Shaping a minibinder against an archease domain

We start with a minibinder of 73 residues that lays its strands across a helical face of its target, an archease domain-containing protein from Chloroflexota. Every structure and outcome here is computed, and none has been checked by experiment.

The target sequence is: MNKAGFEELQHTADWALRVWAPDRAELFRQAAMGMNTLMGLKLEGQPIRRVDLQLTAEDDESLLVAFLNEILFYLEIDRIGFEDFPLKLNGNRLDAELWGKPIRSIEKPIKAVTFHNLVVQHSAEGLEARLVFDV

The starting binder is: MEKEEYARRAWAVVQAEHPELADVEPDLSDFALSPDRSAGIVFLPKVKYLVVWRVISIDGDDFEFEATLRDVR

In the middle of the interface, binder residues A32 and I41 rest against target F73, while binder F43 covers target S62, V65, A66 and F115, and binder L50 meets target N69. At one edge, binder P35 lies against target R49 and D78. At the other, binder K48 and V72 both touch F115, which sits in a target loop. Each step makes one mutation in the binder and is compared with the parent, the best design up to that point.

We begin with V to Y at position 72, which is predicted to diminish binding sharply. The valine, in the binder's terminal loop, leans on target F115 and shares a backbone hydrogen bond with it. With tyrosine, the binder can no longer be placed reliably, perhaps because the ring needs more room than this spot offers.

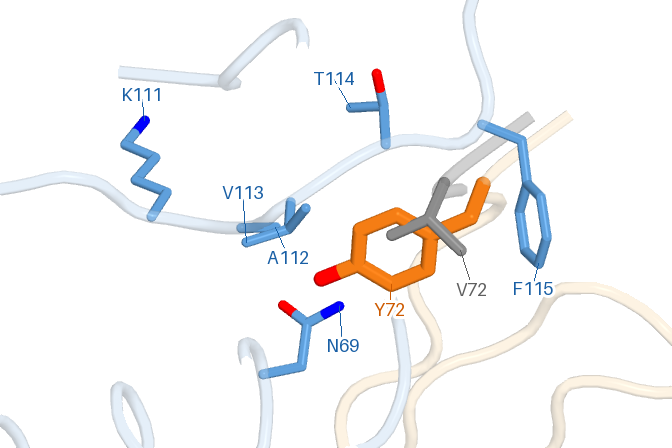
V to Y at position 72, laid onto the parent's pose, with the old side chain gray, the new one orange and target residues, including N69 and F115, blue. Here and below, any dashes link polar atoms that lie close in one sampled model; the discussion ignores those that don't recur across predictions.

With V to L at position 72, the design is predicted to bind better. Leucine keeps both the backbone hydrogen bond and the packing with target F115. The contacts are of the same kind, so the likely explanation is that one extra carbon fills the space more snugly. We carry L72 forward.

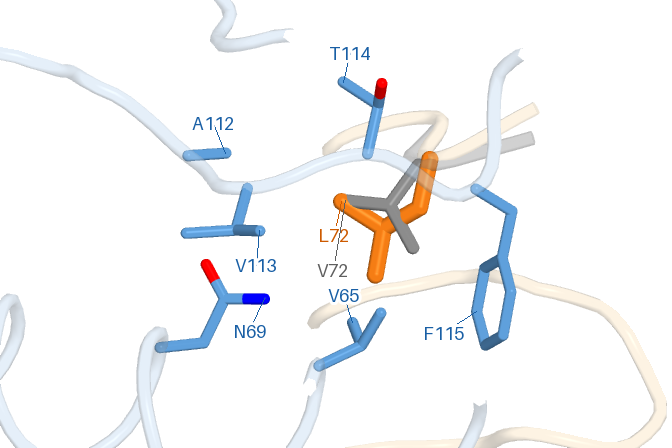
V to L at position 72, near target V65, N69 and F115.

Changing L to M at position 50 leaves predicted binding about level. On the third strand, methionine lies against target N69 just as leucine does, as we might expect of two nonpolar side chains of similar size. A hydrogen bond appears between binder S29 and target T56 without evident benefit, and the parent stays.

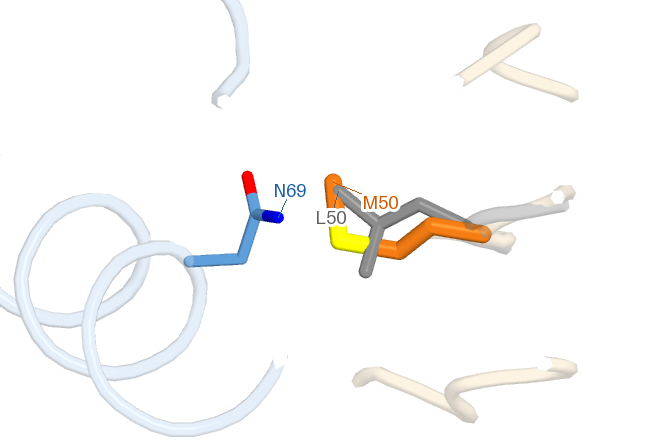
L to M at position 50, beside target N69.

Next, L to F at position 72 gives a design predicted to bind far worse. Where leucine holds against target F115, phenylalanine leaves us with no trustworthy arrangement of the complex. Since it lacks tyrosine's hydroxyl, the trouble with both probably lies in the bulky, rigid ring.

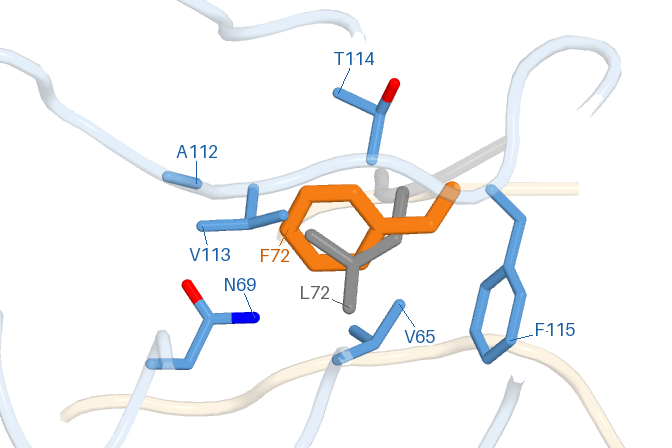
L to F at position 72, with target V65, N69 and A112 through F115.

The mutation L to N at position 50 is predicted to diminish binding. Asparagine on this strand only grazes target N69, giving up leucine's closer contact. Two amides can hydrogen bond in principle, but no such bond appears, and nonpolar packing seems to serve better here. Leucine stays.

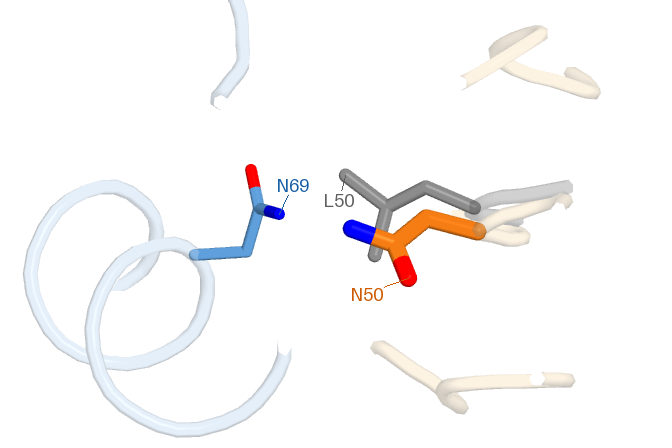
L to N at position 50, shown with target N69.

On the same strand, K to I at position 48 brings a large drop in predicted binding. Lysine lies against target F115, whereas the isoleucine variant has no dependable placement. Lysine's long, flexible stem can drape over a ring, and a shorter, branched side chain may lack that reach, though the lost charge could also matter.

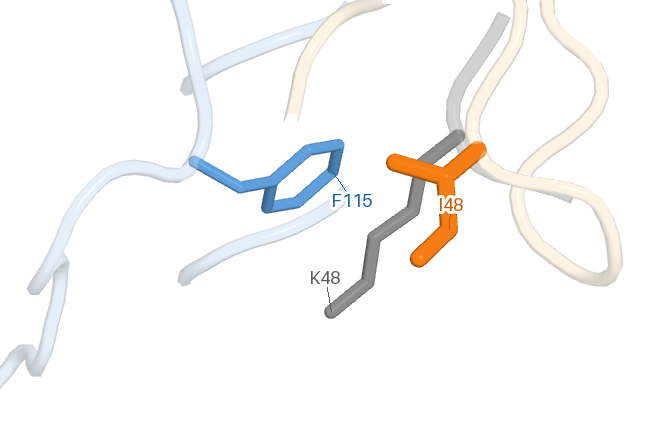
K to I at position 48, beside target F115.

When we change K to R at position 48, predicted binding is essentially unchanged. Arginine preserves the contact with target F115, which fits a preference for a long, positive side chain without telling us whether length or charge counts more. The parent keeps its lysine.

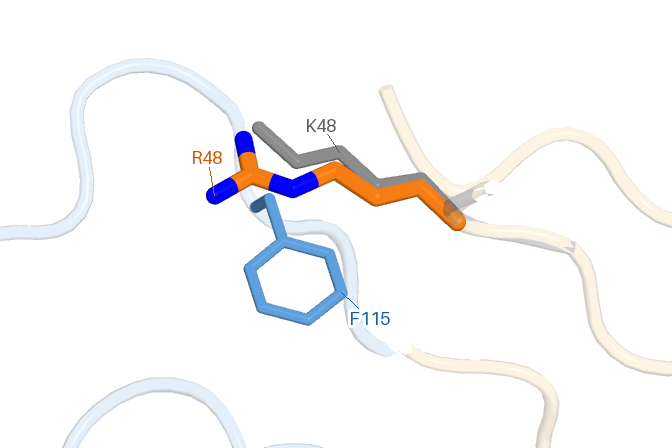
K to R at position 48, beside target F115.

Now P to E at position 35, a mutation predicted to boost binding. Proline in this loop simply rests against target R49 and D78. Glutamate still touches R49 but adds a salt bridge to it, and its backbone hydrogen bonds to D78. Unlike proline, it has a backbone NH to donate, so both charge and backbone may contribute. E35 joins the parent.

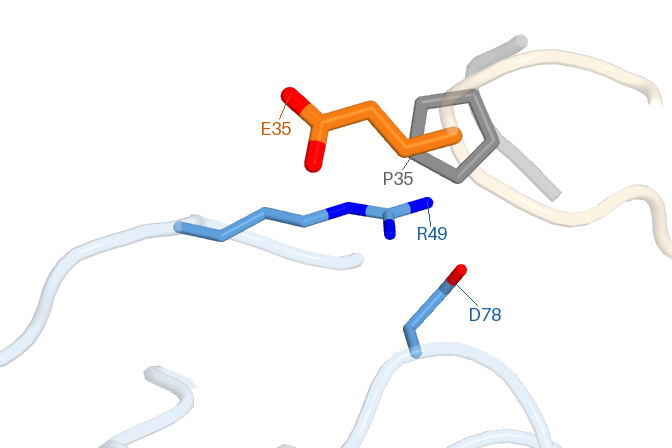
P to E at position 35, with target R49 and D78.

With L to R at position 72, the design is predicted to bind much worse. Arginine forms a salt bridge with target D59 and a hydrogen bond with target S62, but abandons both the packing and the backbone bond at F115. Binder K48 also leaves F115 for D59, and binder K46 loses its salt bridge to target E58. The new polar contacts apparently cannot replace that hold on the target loop, so L72 remains.

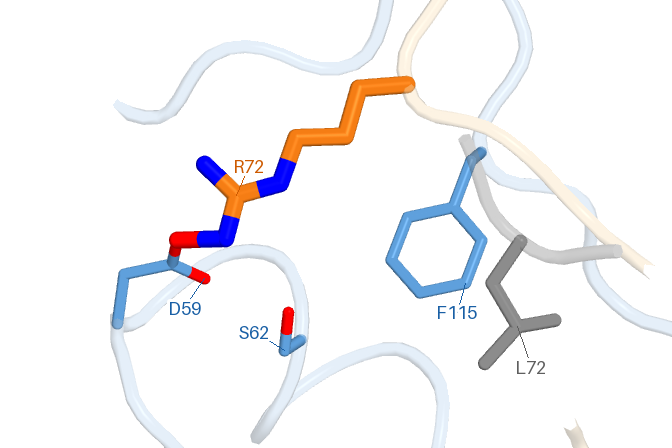
L to R at position 72, with the parent laid onto the new pose near target D59, S62 and F115.

Mutating S to R at position 34 is predicted to diminish binding. The loop serine makes only glancing contacts, while arginine reaches target F73 and forms a salt bridge with target D78. However, it also brings a positive charge close to target R49, and binder E35 loses its packing and salt bridge there. That cost seems to outweigh the gain, and we keep serine.

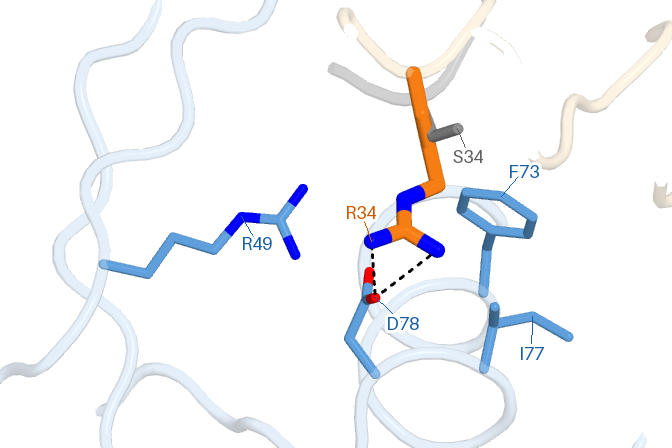
S to R at position 34, with the parent laid onto the new pose near target R49, F73, I77 and D78.

For D to L at position 30, the prediction is better binding. Aspartate in this loop hardly reaches target T56, whereas leucine settles against L55 on the same target strand. Trading a little-used charge for contact between two nonpolar side chains is a plausible source of the gain. This variant becomes the parent.

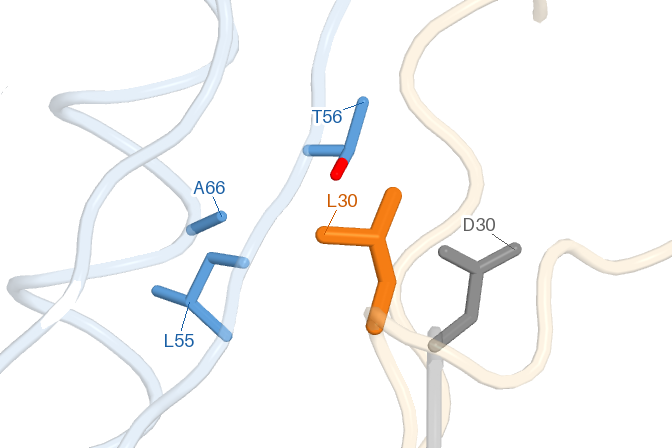
D to L at position 30, with target L55, T56 and A66.

In this parent, which now carries E35 and L30, we repeat L to F at position 72, and it is again predicted to bind far worse. Leucine's grip on target F115 gives way to a complex too uncertain to interpret. Improvements elsewhere evidently do not make a ring acceptable here.

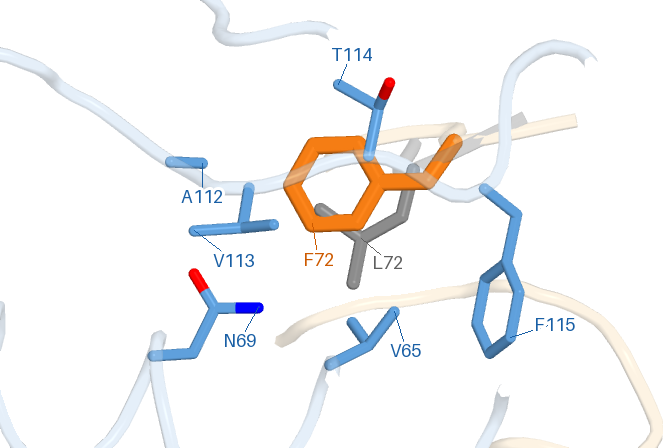
L to F at position 72 in the updated parent, near target V65, N69 and F115.

The step from F to T at position 31 is predicted to boost binding. Both residues, on the first strand, only brush target E70, and elsewhere binder F43 loses its contact with target S62. These contacts do not explain the result. Threonine suits strands and might help the binder's own structure, but that is a guess. T31 is carried forward.

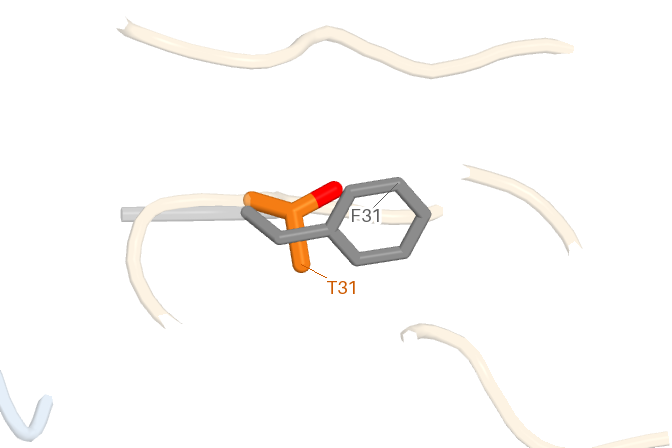
F to T at position 31, with no target residue near enough to be drawn.

Changing L to F at position 50 is predicted to diminish binding greatly. In this parent, leucine has only a light touch on target N69. Phenylalanine makes fuller contact, and binder I41 gains one with target E70, so the contacts alone would mislead us. The ring may disturb the fit between the sheet and the target's helix. We retain leucine.

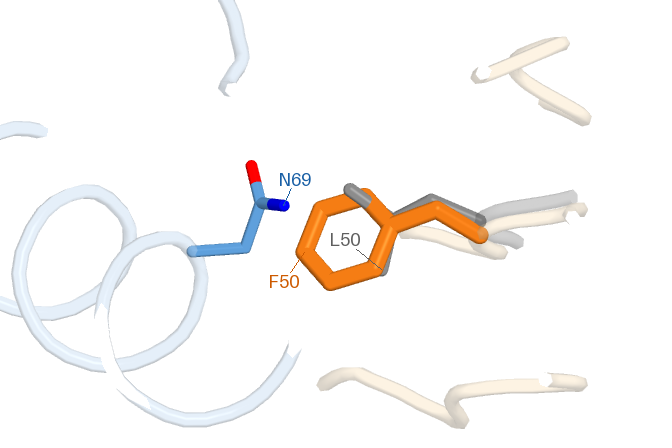
L to F at position 50, next to target N69.

With P to L at position 45, the design is predicted to bind better. Proline in this loop skims target S62 and F115, while leucine sits against S62 and A66 on the helix. Binder F43 shifts too, exchanging target V65 and F115 for N69 and E70. The small serine and alanine probably leave room for leucine to nestle in, though the shift may share the credit. L45 enters the parent.

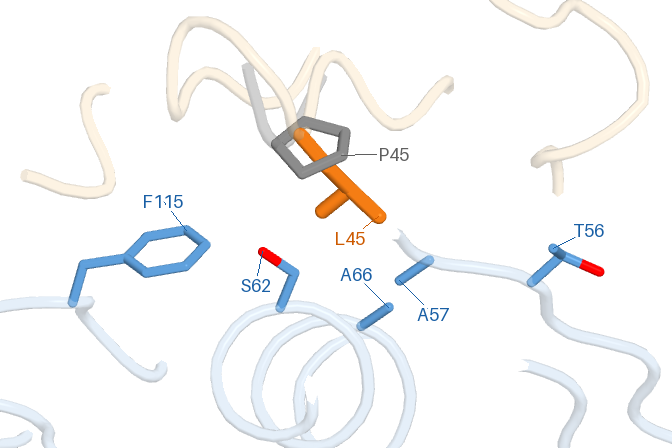
P to L at position 45, with target residues including S62, A66 and F115.

Taking G to Y at position 40 lowers predicted binding steeply. Despite its size, tyrosine on the second strand has no more than glycine's marginal contact with target F73. Binder L45 trades target A66 for F115, and binder R70 gains a salt bridge with target E76. The added bulk may alter how the binder sits while contributing little itself. Glycine stays.

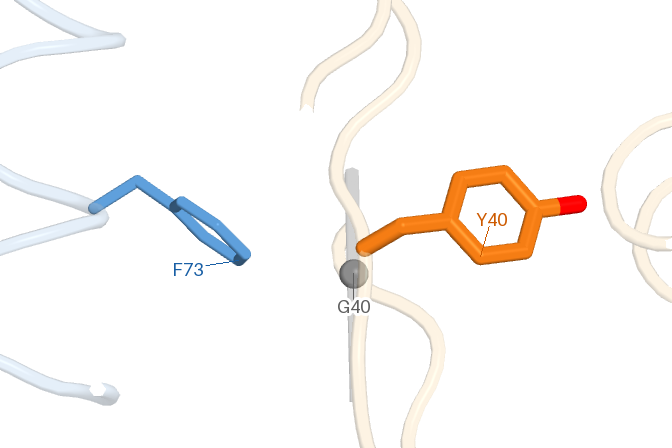
G to Y at position 40, near target F73.

The mutation A to G at position 32 gives a design predicted to bind far worse. Alanine on the first strand tucks its methyl group against target E70 and F73, which glycine scarcely reaches. Binder E35 also loses its salt bridge to target R49, and binder L45 moves from target S62 and A66 to F115. That methyl may help seat the whole interface, and glycine may also loosen the strand. We keep alanine.

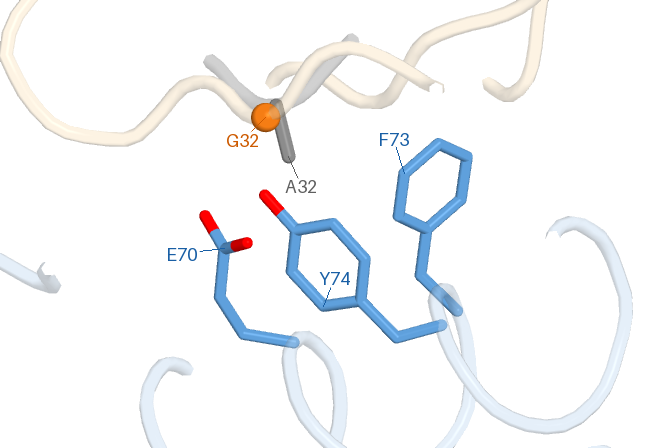
A to G at position 32, with target E70, F73 and Y74.

The best design of the series therefore combines D to L at position 30, F to T at position 31, P to E at position 35, P to L at position 45 and V to L at position 72. It is predicted to bind far better than the start, and its interface is modelled with confidence.

Its sequence is: MEKEEYARRAWAVVQAEHPELADVEPDLSLTALSEDRSAGIVFLLKVKYLVVWRVISIDGDDFEFEATLRDLR

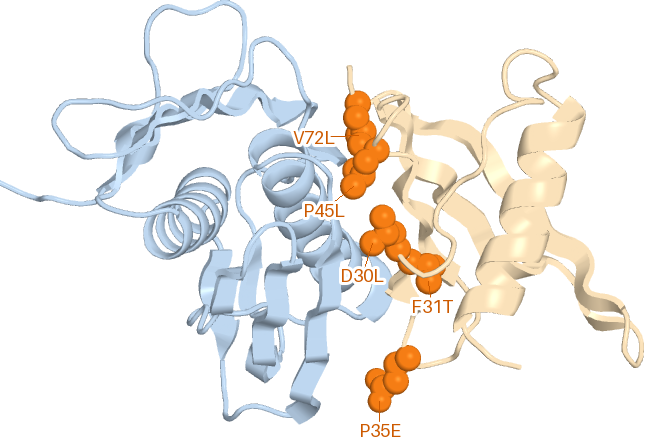
The whole final complex, with the target pale blue, the binder pale orange and the side chains that differ from the start as orange spheres.

So what does this target want? Along its helical face, the predictions favor closely fitted nonpolar side chains: a small alanine at binder position 32 against target E70 and F73, binder I41 on F73, binder F43 across A66, N69 and E70, and leucine at position 45 over S62 and A66. Another leucine, at position 30, extends this surface to target L55 and T56.

Around target F115, they favor leucine at binder position 72, with its backbone hydrogen bond intact, and a long, positive lysine or arginine at 48. Position 50 does best with a medium nonpolar residue, leucine or methionine. At the rim, the preferred design pairs opposite charges, binder E35 with target R49 and binder K46 with target E58. Threonine is favored over phenylalanine at 31, for reasons that remain unclear.

The predictions argue against aromatic rings at binder positions 50 and 72, tyrosine at 40, isoleucine at 48, asparagine at 50 and glycine at 32. They also disfavor arginine at 34 or 72, where a new salt bridge comes at the expense of the existing hold on target R49 or F115.